This site poses a problem of mixed chemistry: a binder must cover nonpolar side chains while also satisfying the polar and charged groups around them. The target is a KTSC domain-containing protein from Brevundimonas, possibly just one domain of it, and the binder is a nanobody. All structures and binding effects here are computed, not measured, and may be mistaken.

Target sequence: MPSSVIRGFSYDEPKRRLRITFVSGDVYDYLDVPPMIFDGLRVAQSKGGFFASHIRERFTFERVSIALP

Starting nanobody: QVQLQESGGGLVQAGGSLRLTCALSERNVRIDIMGWFRQPPGKEREFVASLSWTDGIAHYTDSVKGRFTISRDNAENTLYLQMNSLKTEDTAVYYCAALVRSRSDKNKLSEYWGQGTQVTVSS

In silico complex, binder last:
Amino acid sequence: MPSSVIRGFSYDEPKRRLRITFVSGDVYDYLDVPPMIFDGLRVAQSKGGFFASHIRERFTFERVSIALP
Amino acid sequence: QVQLQESGGGLVQAGGSLRLTCALSERNVRIDIMGWFRQPPGKEREFVASLSWTDGIAHYTDSVKGRFTISRDNAENTLYLQMNSLKTEDTAVYYCAALVRSRSDKNKLSEYWGQGTQVTVSS
Repeated sequence: MPSSVIRGFSYDEPKRRLRITFVSGDVYDYLDVPPMIFDGLRVAQSKGGFFASHIRERFTFERVSIALP
Repeated sequence: QVQLQESGGGLVQAGGSLRLTCALSERNVRIDIMGWFRQPPGKEREFVASLSWTDGIAHYTDSVKGRFTISRDNAENTLYLQMNSLKTEDTAVYYCAALVRSRSDKNKLSEYWGQGTQVTVSS
């Protein structure tokens, strides 16, 4: 199975909410994410690798509903 | 109370090496992630390297990969940063950071930061 690749991400620091968009089109909000984690993700050589080892299954998350046409 | 103490900083010539140590004061804590950040003179603090405590996987910022190695001693709750081939651009205050997970509330993570240790690389 090919690994998920991150298409993009954004961070709302006051809310500590990390939004990740995957190449699949899935969007997740990770909650209560410390700024230090975002700082690492922003500069990591492998965004997907950083996600797998430092974010996935470590923070609560919500699937973001994206309206379809 | 969890405290982080860095050591190993100092003055070194370009091309030289230093080894930073970060000791976590509590022995029976659940460490999730530990890492190193640095603040160059007049600049914002930036990520250097991190290590997942559960699977041992490390990540590095581009500018240090191949030169710096992050490692740990699980028995001593100690994090290391081996810094080789140092450049003047590596001059900064280096901070240790830890994310510690609550034993009673698995959703609670606590952040801890060290006081920092100065690394100065002269040409």

Numbering runs sequentially along each chain, not by an antibody scheme. Every mutation is in the binder, and each mutant is compared with the parent, the best design so far.

## Position 105

Q: What does D105N do by removing a negative charge from CDR3?

A: The mutant ranks about the same, so the parent stays. Neither aspartate nor asparagine makes steady contact with the target, which probably leaves the charge little to influence.

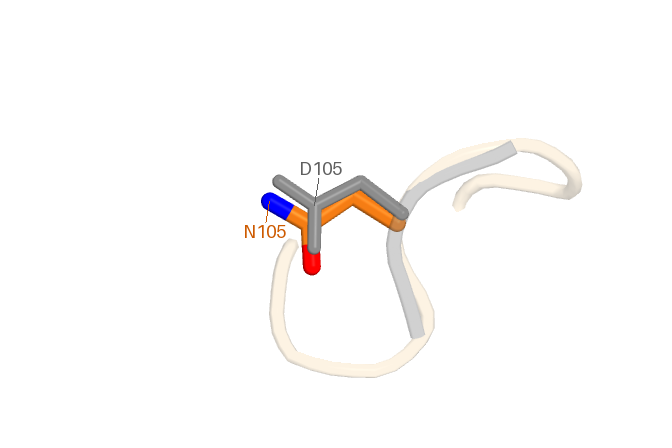
D105N, with no target residue near enough to draw; close-ups show the old side chain in gray, the new in orange and target residues in blue. Dashes in these pictures mark polar contacts in a single prediction; some don't hold up in repeat predictions, and the text doesn't count them.

## Position 50

Q: How does S50Y in CDR2 fare?

A: It ranks worse and is dropped. The serine hydrogen-bonds to target H54, whereas the tyrosine mutant cannot be placed reliably. Tyrosine also has a hydroxyl, but its ring likely takes too much room and holds that group too far out.

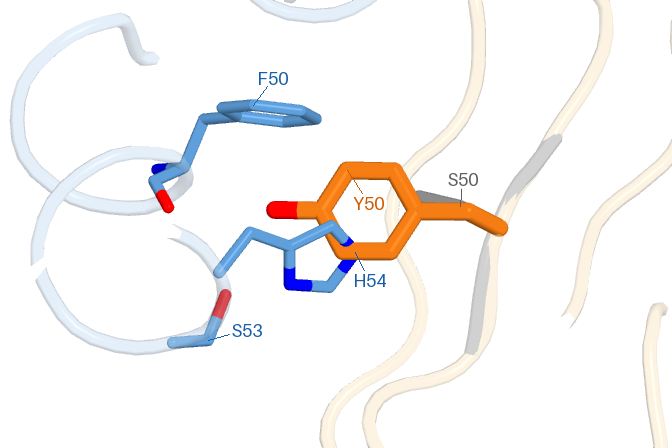
S50Y laid onto the parent's pose, with target F50, S53 and H54.

## Position 52

Q: What follows from S52T, which adds a methyl group in CDR2?

A: Computed binding goes up, and this mutant becomes the parent. Serine hydrogen-bonds to target R58; threonine instead rests against target S53, H54 and R58. Binder T54 also loses its hydrogen bond to that arginine, so a snugger fit appears to outweigh the lost polar contacts.

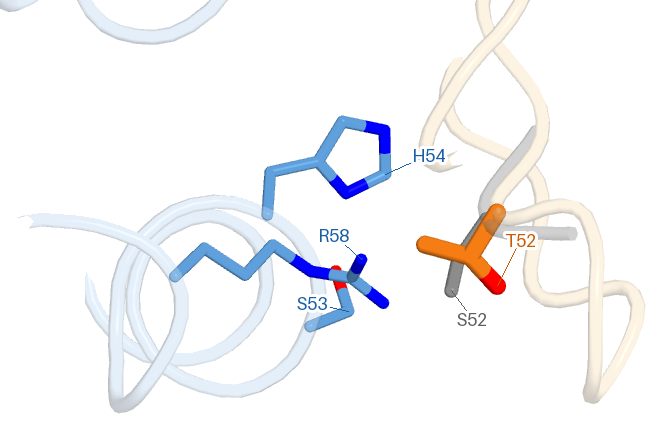
S52T beside target S53, H54 and R58.

## Position 110

Q: Does S110H in CDR3 affect the interface?

A: The modelled interaction gets weaker, and serine stays. Neither residue touches the target steadily, yet the pose shifts. Binder I33 and S50 gain contact with target M36, while I33 leaves target R58, binder F47 leaves target G40, and S50 loses its hydrogen bond to target H54. The effect seems indirect.

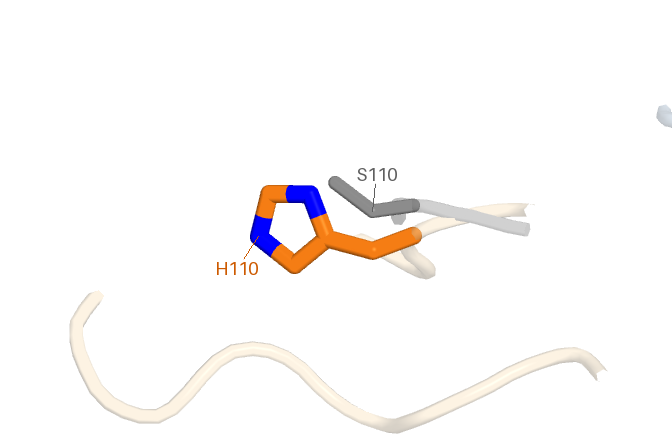
S110H, with no target residue near enough to draw.

## Proline at 52

Q: What happens with T52P?

A: The mutant is less likely to bind, by the model, and is set aside. Proline still meets target S53 and H54 but lacks threonine's contact with R58. Its ring also restricts the backbone, which may not suit CDR2.

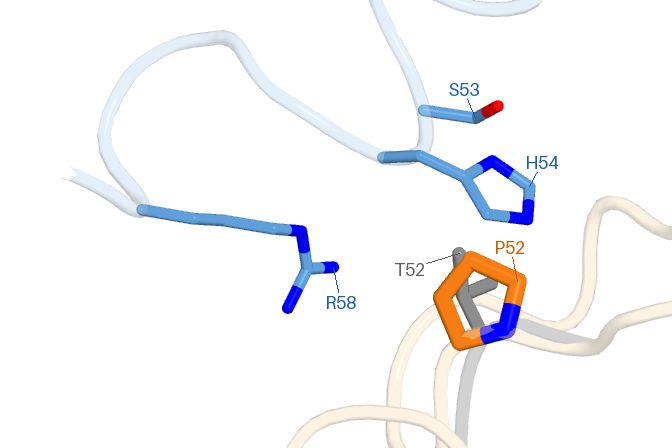
T52P with target S53, H54 and R58.

## Asparagine at 52

Q: How does an amide, T52N, compare?

A: It ranks worse, so threonine remains. Asparagine replaces the close fit with hydrogen bonds to target R58 and the backbone of target S53, while binder I33 loses contact with R58. Hydrogen bonds need not pay, since the groups involved must first give up water.

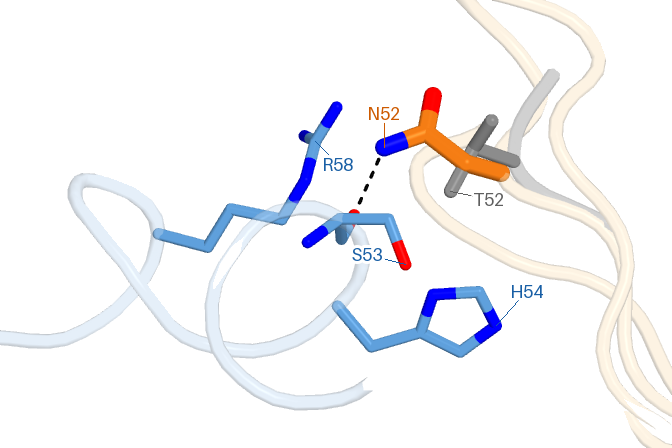
T52N with target S53, H54 and R58.

## Leucine at 52

Q: And a larger, nonpolar side chain, T52L?

A: Computed binding falls steeply, and the mutant is rejected. No dependable pose replaces threonine's fit against target S53, H54 and R58. Together, the variants suggest a tight space that a short, branched side chain fills better than serine, a ring or a longer chain.

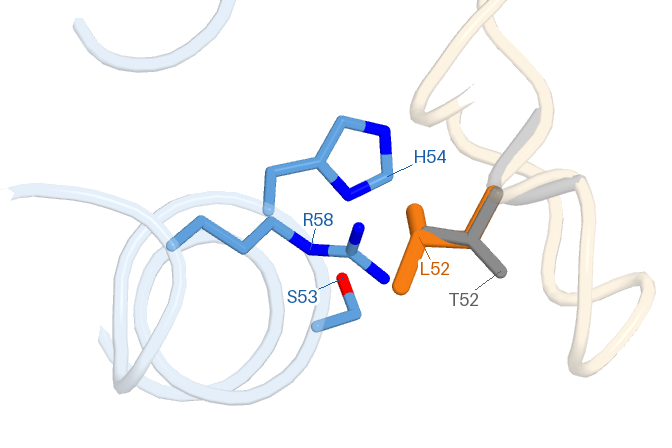
T52L laid onto the parent's pose, with target S53, H54 and R58.

## Position 32

Q: What is the effect of D32T in CDR1?

A: The mutant ranks far worse and is discarded. Aspartate forms a salt bridge with target R58, which neutral threonine cannot do, and the model no longer settles on a pose. The charge pair probably helps anchor the binder.

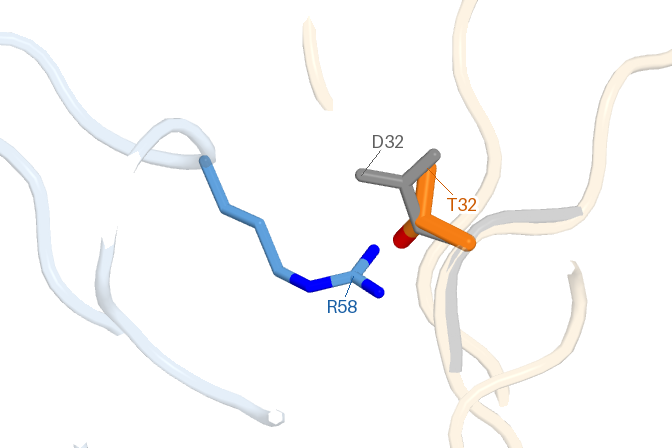
D32T laid onto the parent's pose, with target R58.

## Positions 50 and 51

Q: What comes of adding two charges to CDR2 with S50E/L51R?

A: Binding is much less likely, by the model, and neither mutation is kept. In the parent, binder S50 hydrogen-bonds to target H54 and binder L51 only grazes it; the mutant's placement is uncertain. Crowding or buried charge could be responsible, but the mutations cannot be judged separately.

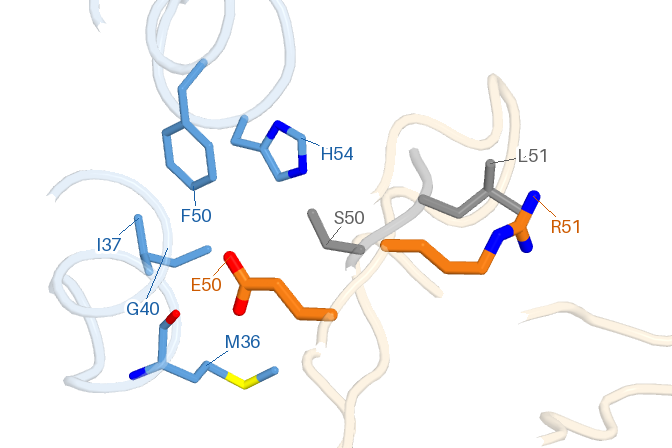
S50E/L51R with target M36, I37, G40, F50 and H54.

## Positions 55 and 111

Q: How does D55I/E111G, which removes two acids, compare?

A: The modelled interaction gets far weaker, with no reliable pose, so both acids stay. Binder D55 in CDR2 only brushes target R58, while binder E111 in CDR3 forms a salt bridge with target R16 and lies against target P34. Losing E111 is the likelier cause, though this pair does not isolate it.

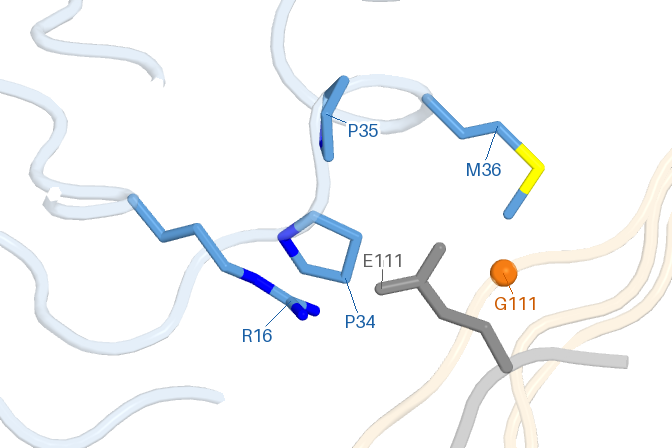
E111G with target R16, P34, P35 and M36.

## Position 99

Q: What does shortening a CDR3 side chain with L99V do?

A: Computed binding drops sharply, and leucine is retained. It nestles against the nonpolar patch of target P34, M36 and I37, whereas the valine mutant has no trustworthy pose. Valine is also nonpolar but probably lacks the reach.

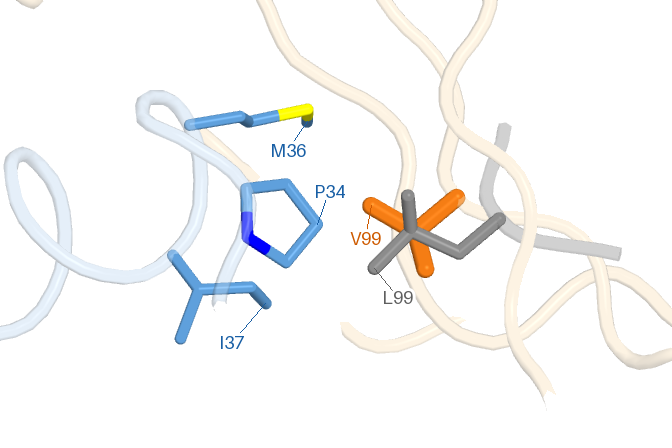
L99V with target P34, M36 and I37.

## Glutamate at 32

Q: What about D32E, the same charge on a longer side chain?

A: This mutant ranks better and becomes the parent. Both acids form the salt bridge with target R58, so the contact alone does not explain the gain. The extra methylene may let the charges meet more comfortably.

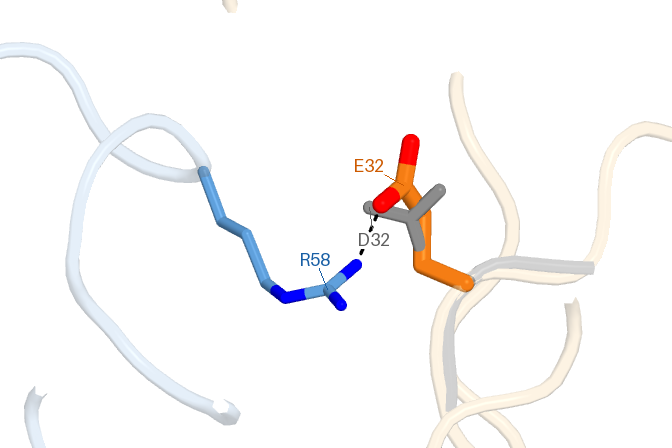
D32E with target R58.

## Positions 54 and 107

Q: What results from T54S/N107A, in CDR2 and CDR3?

A: The modelled interaction weakens, and the pair is dropped. Binder position 54 has no steady target contact with either residue. Binder N107 leans on target T60, a contact alanine loses, although binder T52 picks up contact with target R58. Either mutation could contribute.

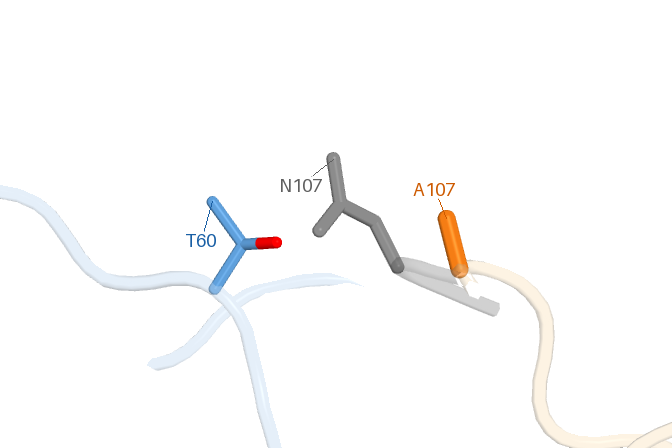
N107A, from the double mutant, with target T60.

## Position 101

Q: How does R101Y in CDR3 turn out?

A: It ranks far worse, so arginine stays. Arginine hydrogen-bonds to the backbone of target R58; tyrosine also bonds to R58, but in a shifted pose. Binder E32 trades its salt bridge for a hydrogen bond to target H54, binder I33 moves from H54 and R58 to target M36, and binder H59 gains contact with target V43. The new contacts apparently cannot repay those lost.

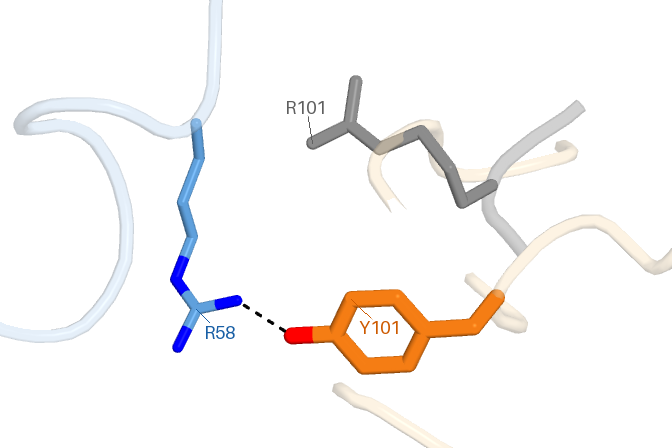
R101Y with target R58.

## Position 107

Q: What does N107A do alone?

A: Computed binding goes down a long way, and asparagine is kept. The contact with target T60 disappears, binder I33 leaves target R58, and binder T52 and I57 leave target S53. N107 may therefore steady the wider interface. The contacts do not clearly explain why the loss is smaller alongside T54S.

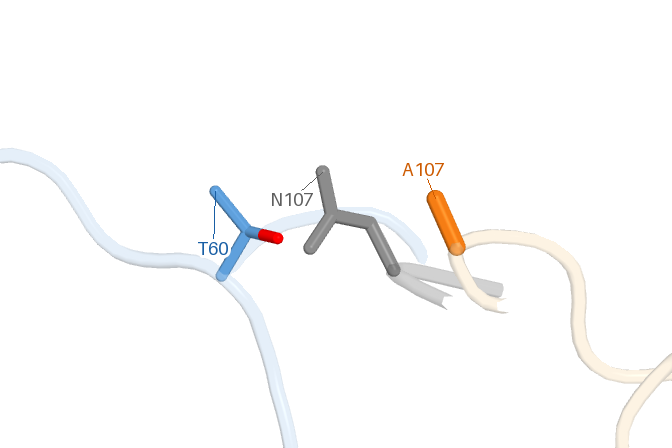
N107A with target T60.

## Position 109

Q: What happens when L109G removes a CDR3 side chain?

A: The mutant is far less likely to bind, by the model, and is not adopted. Leucine sits against target F59, and with glycine no convincing pose emerges. Lost nonpolar contact and a looser loop may both contribute.

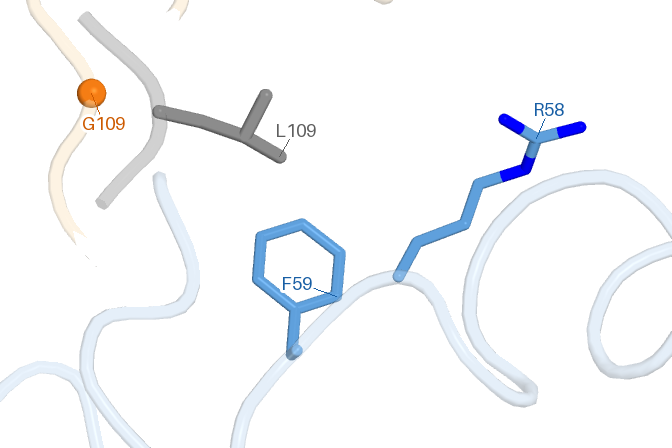
L109G with target R58 and F59.

## Positions 57 and 59

Q: How does CDR2 respond to I57V/H59S?

A: The mutant ranks far worse, with its pose unresolved, and the parent stands. Binder I57 touches target S53, while binder H59 hydrogen-bonds to S53 and lies against target F50 and H54. Serine could hardly replace the ring's broad contact, but either mutation might be responsible.

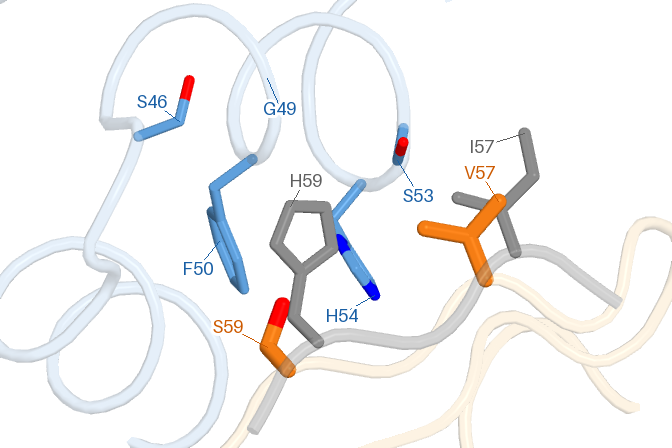
I57V/H59S with target S46, G49, F50, S53 and H54.

## Positions 57 and 110

Q: What is the outcome of I57V/S110N?

A: The modelled interaction gets stronger, and both mutations pass into the new parent. Valine keeps isoleucine's contact with target S53, and binder position 110 still has no steady target contact. The contacts do not explain the gain, and neither mutation can take sole credit. Valine's tolerance here does point to H59S as the previous mutant's main problem.

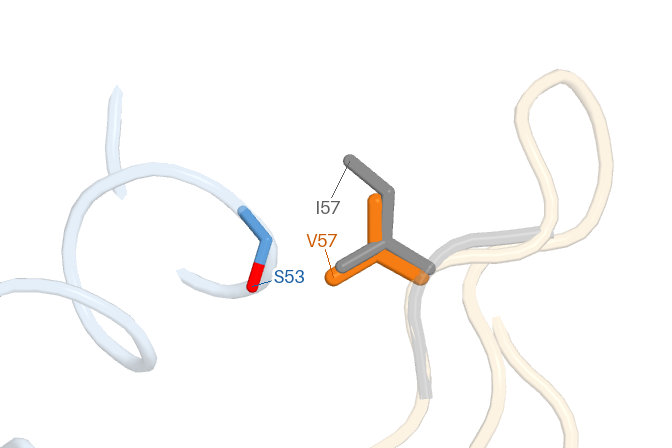
I57V with target S53.

## Positions 51 and 109

Q: What does L51I/L109F do?

A: Computed binding goes down heavily, and neither mutation is kept. Binder position 51 loses its faint touch on target H54. Binder F109 keeps leucine's contact with target F59 and adds target R58, but binder I33 leaves R58, and binder T52 and V57 leave target S53. The larger ring may push the surfaces apart, though L51I could share the blame.

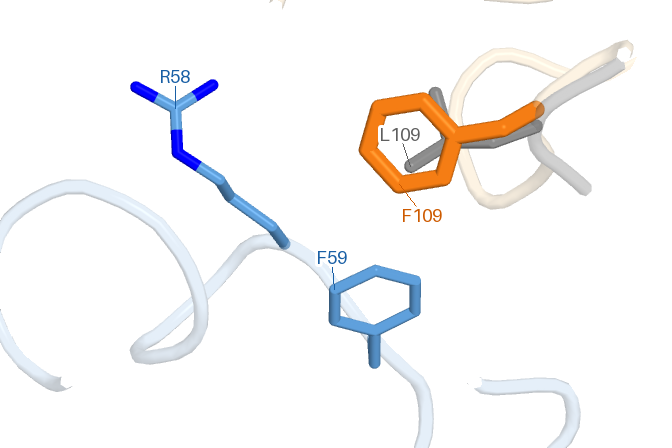
L109F with target R58 and F59.

## What this target wants

The best design is D32E/S52T/I57V/S110N. It ranks far better than the start, and its predicted interface is moderately confident.

Final sequence: QVQLQESGGGLVQAGGSLRLTCALSERNVRIEIMGWFRQPPGKEREFVASLTWTDGVAHYTDSVKGRFTISRDNAENTLYLQMNSLKTEDTAVYYCAALVRSRSDKNKLNEYWGQGTQVTVSS

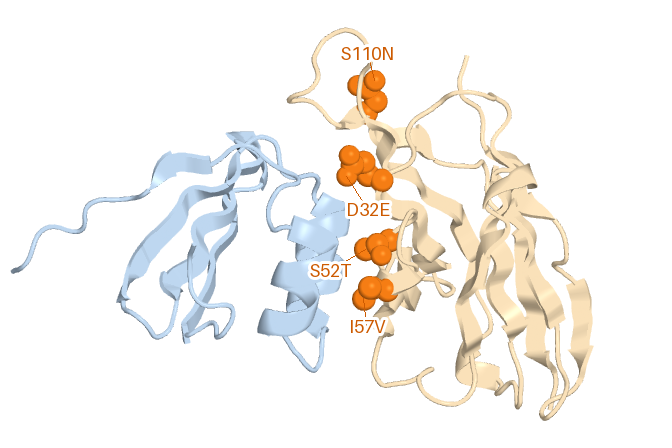
The final complex, with the target in pale blue, the binder in pale orange and side chains that differ from the start as orange spheres.

Around target R58, the predictions favor an acid at binder position 32, glutamate over aspartate, with R101 bonding to the target backbone and I33 alongside. Against target S53 and H54, they favor compact binder residues, S50, T52 and V57, probably with the H59 ring, which also covers target G49 and F50.

On the nonpolar surfaces, they favor leucine at binder position 99 for target P34, M36 and I37, and at 109 for target F59. Binder N107 against target T60 is worth keeping, as probably is E111 paired with target R16. Binder F37, A97 and W113 also surround target M36, binder F47 covers target D39, G40 and V43, and binder D62 and K65 bond to target Q45, though none of these is tested by mutation.

The predictions argue against bulk at binder positions 50 and 52, shortening either leucine, neutralizing position 32, and tyrosine at 101. They also caution against judging a mutation by its own contacts, since a new hydrogen bond or a change outside the interface can come with losses elsewhere.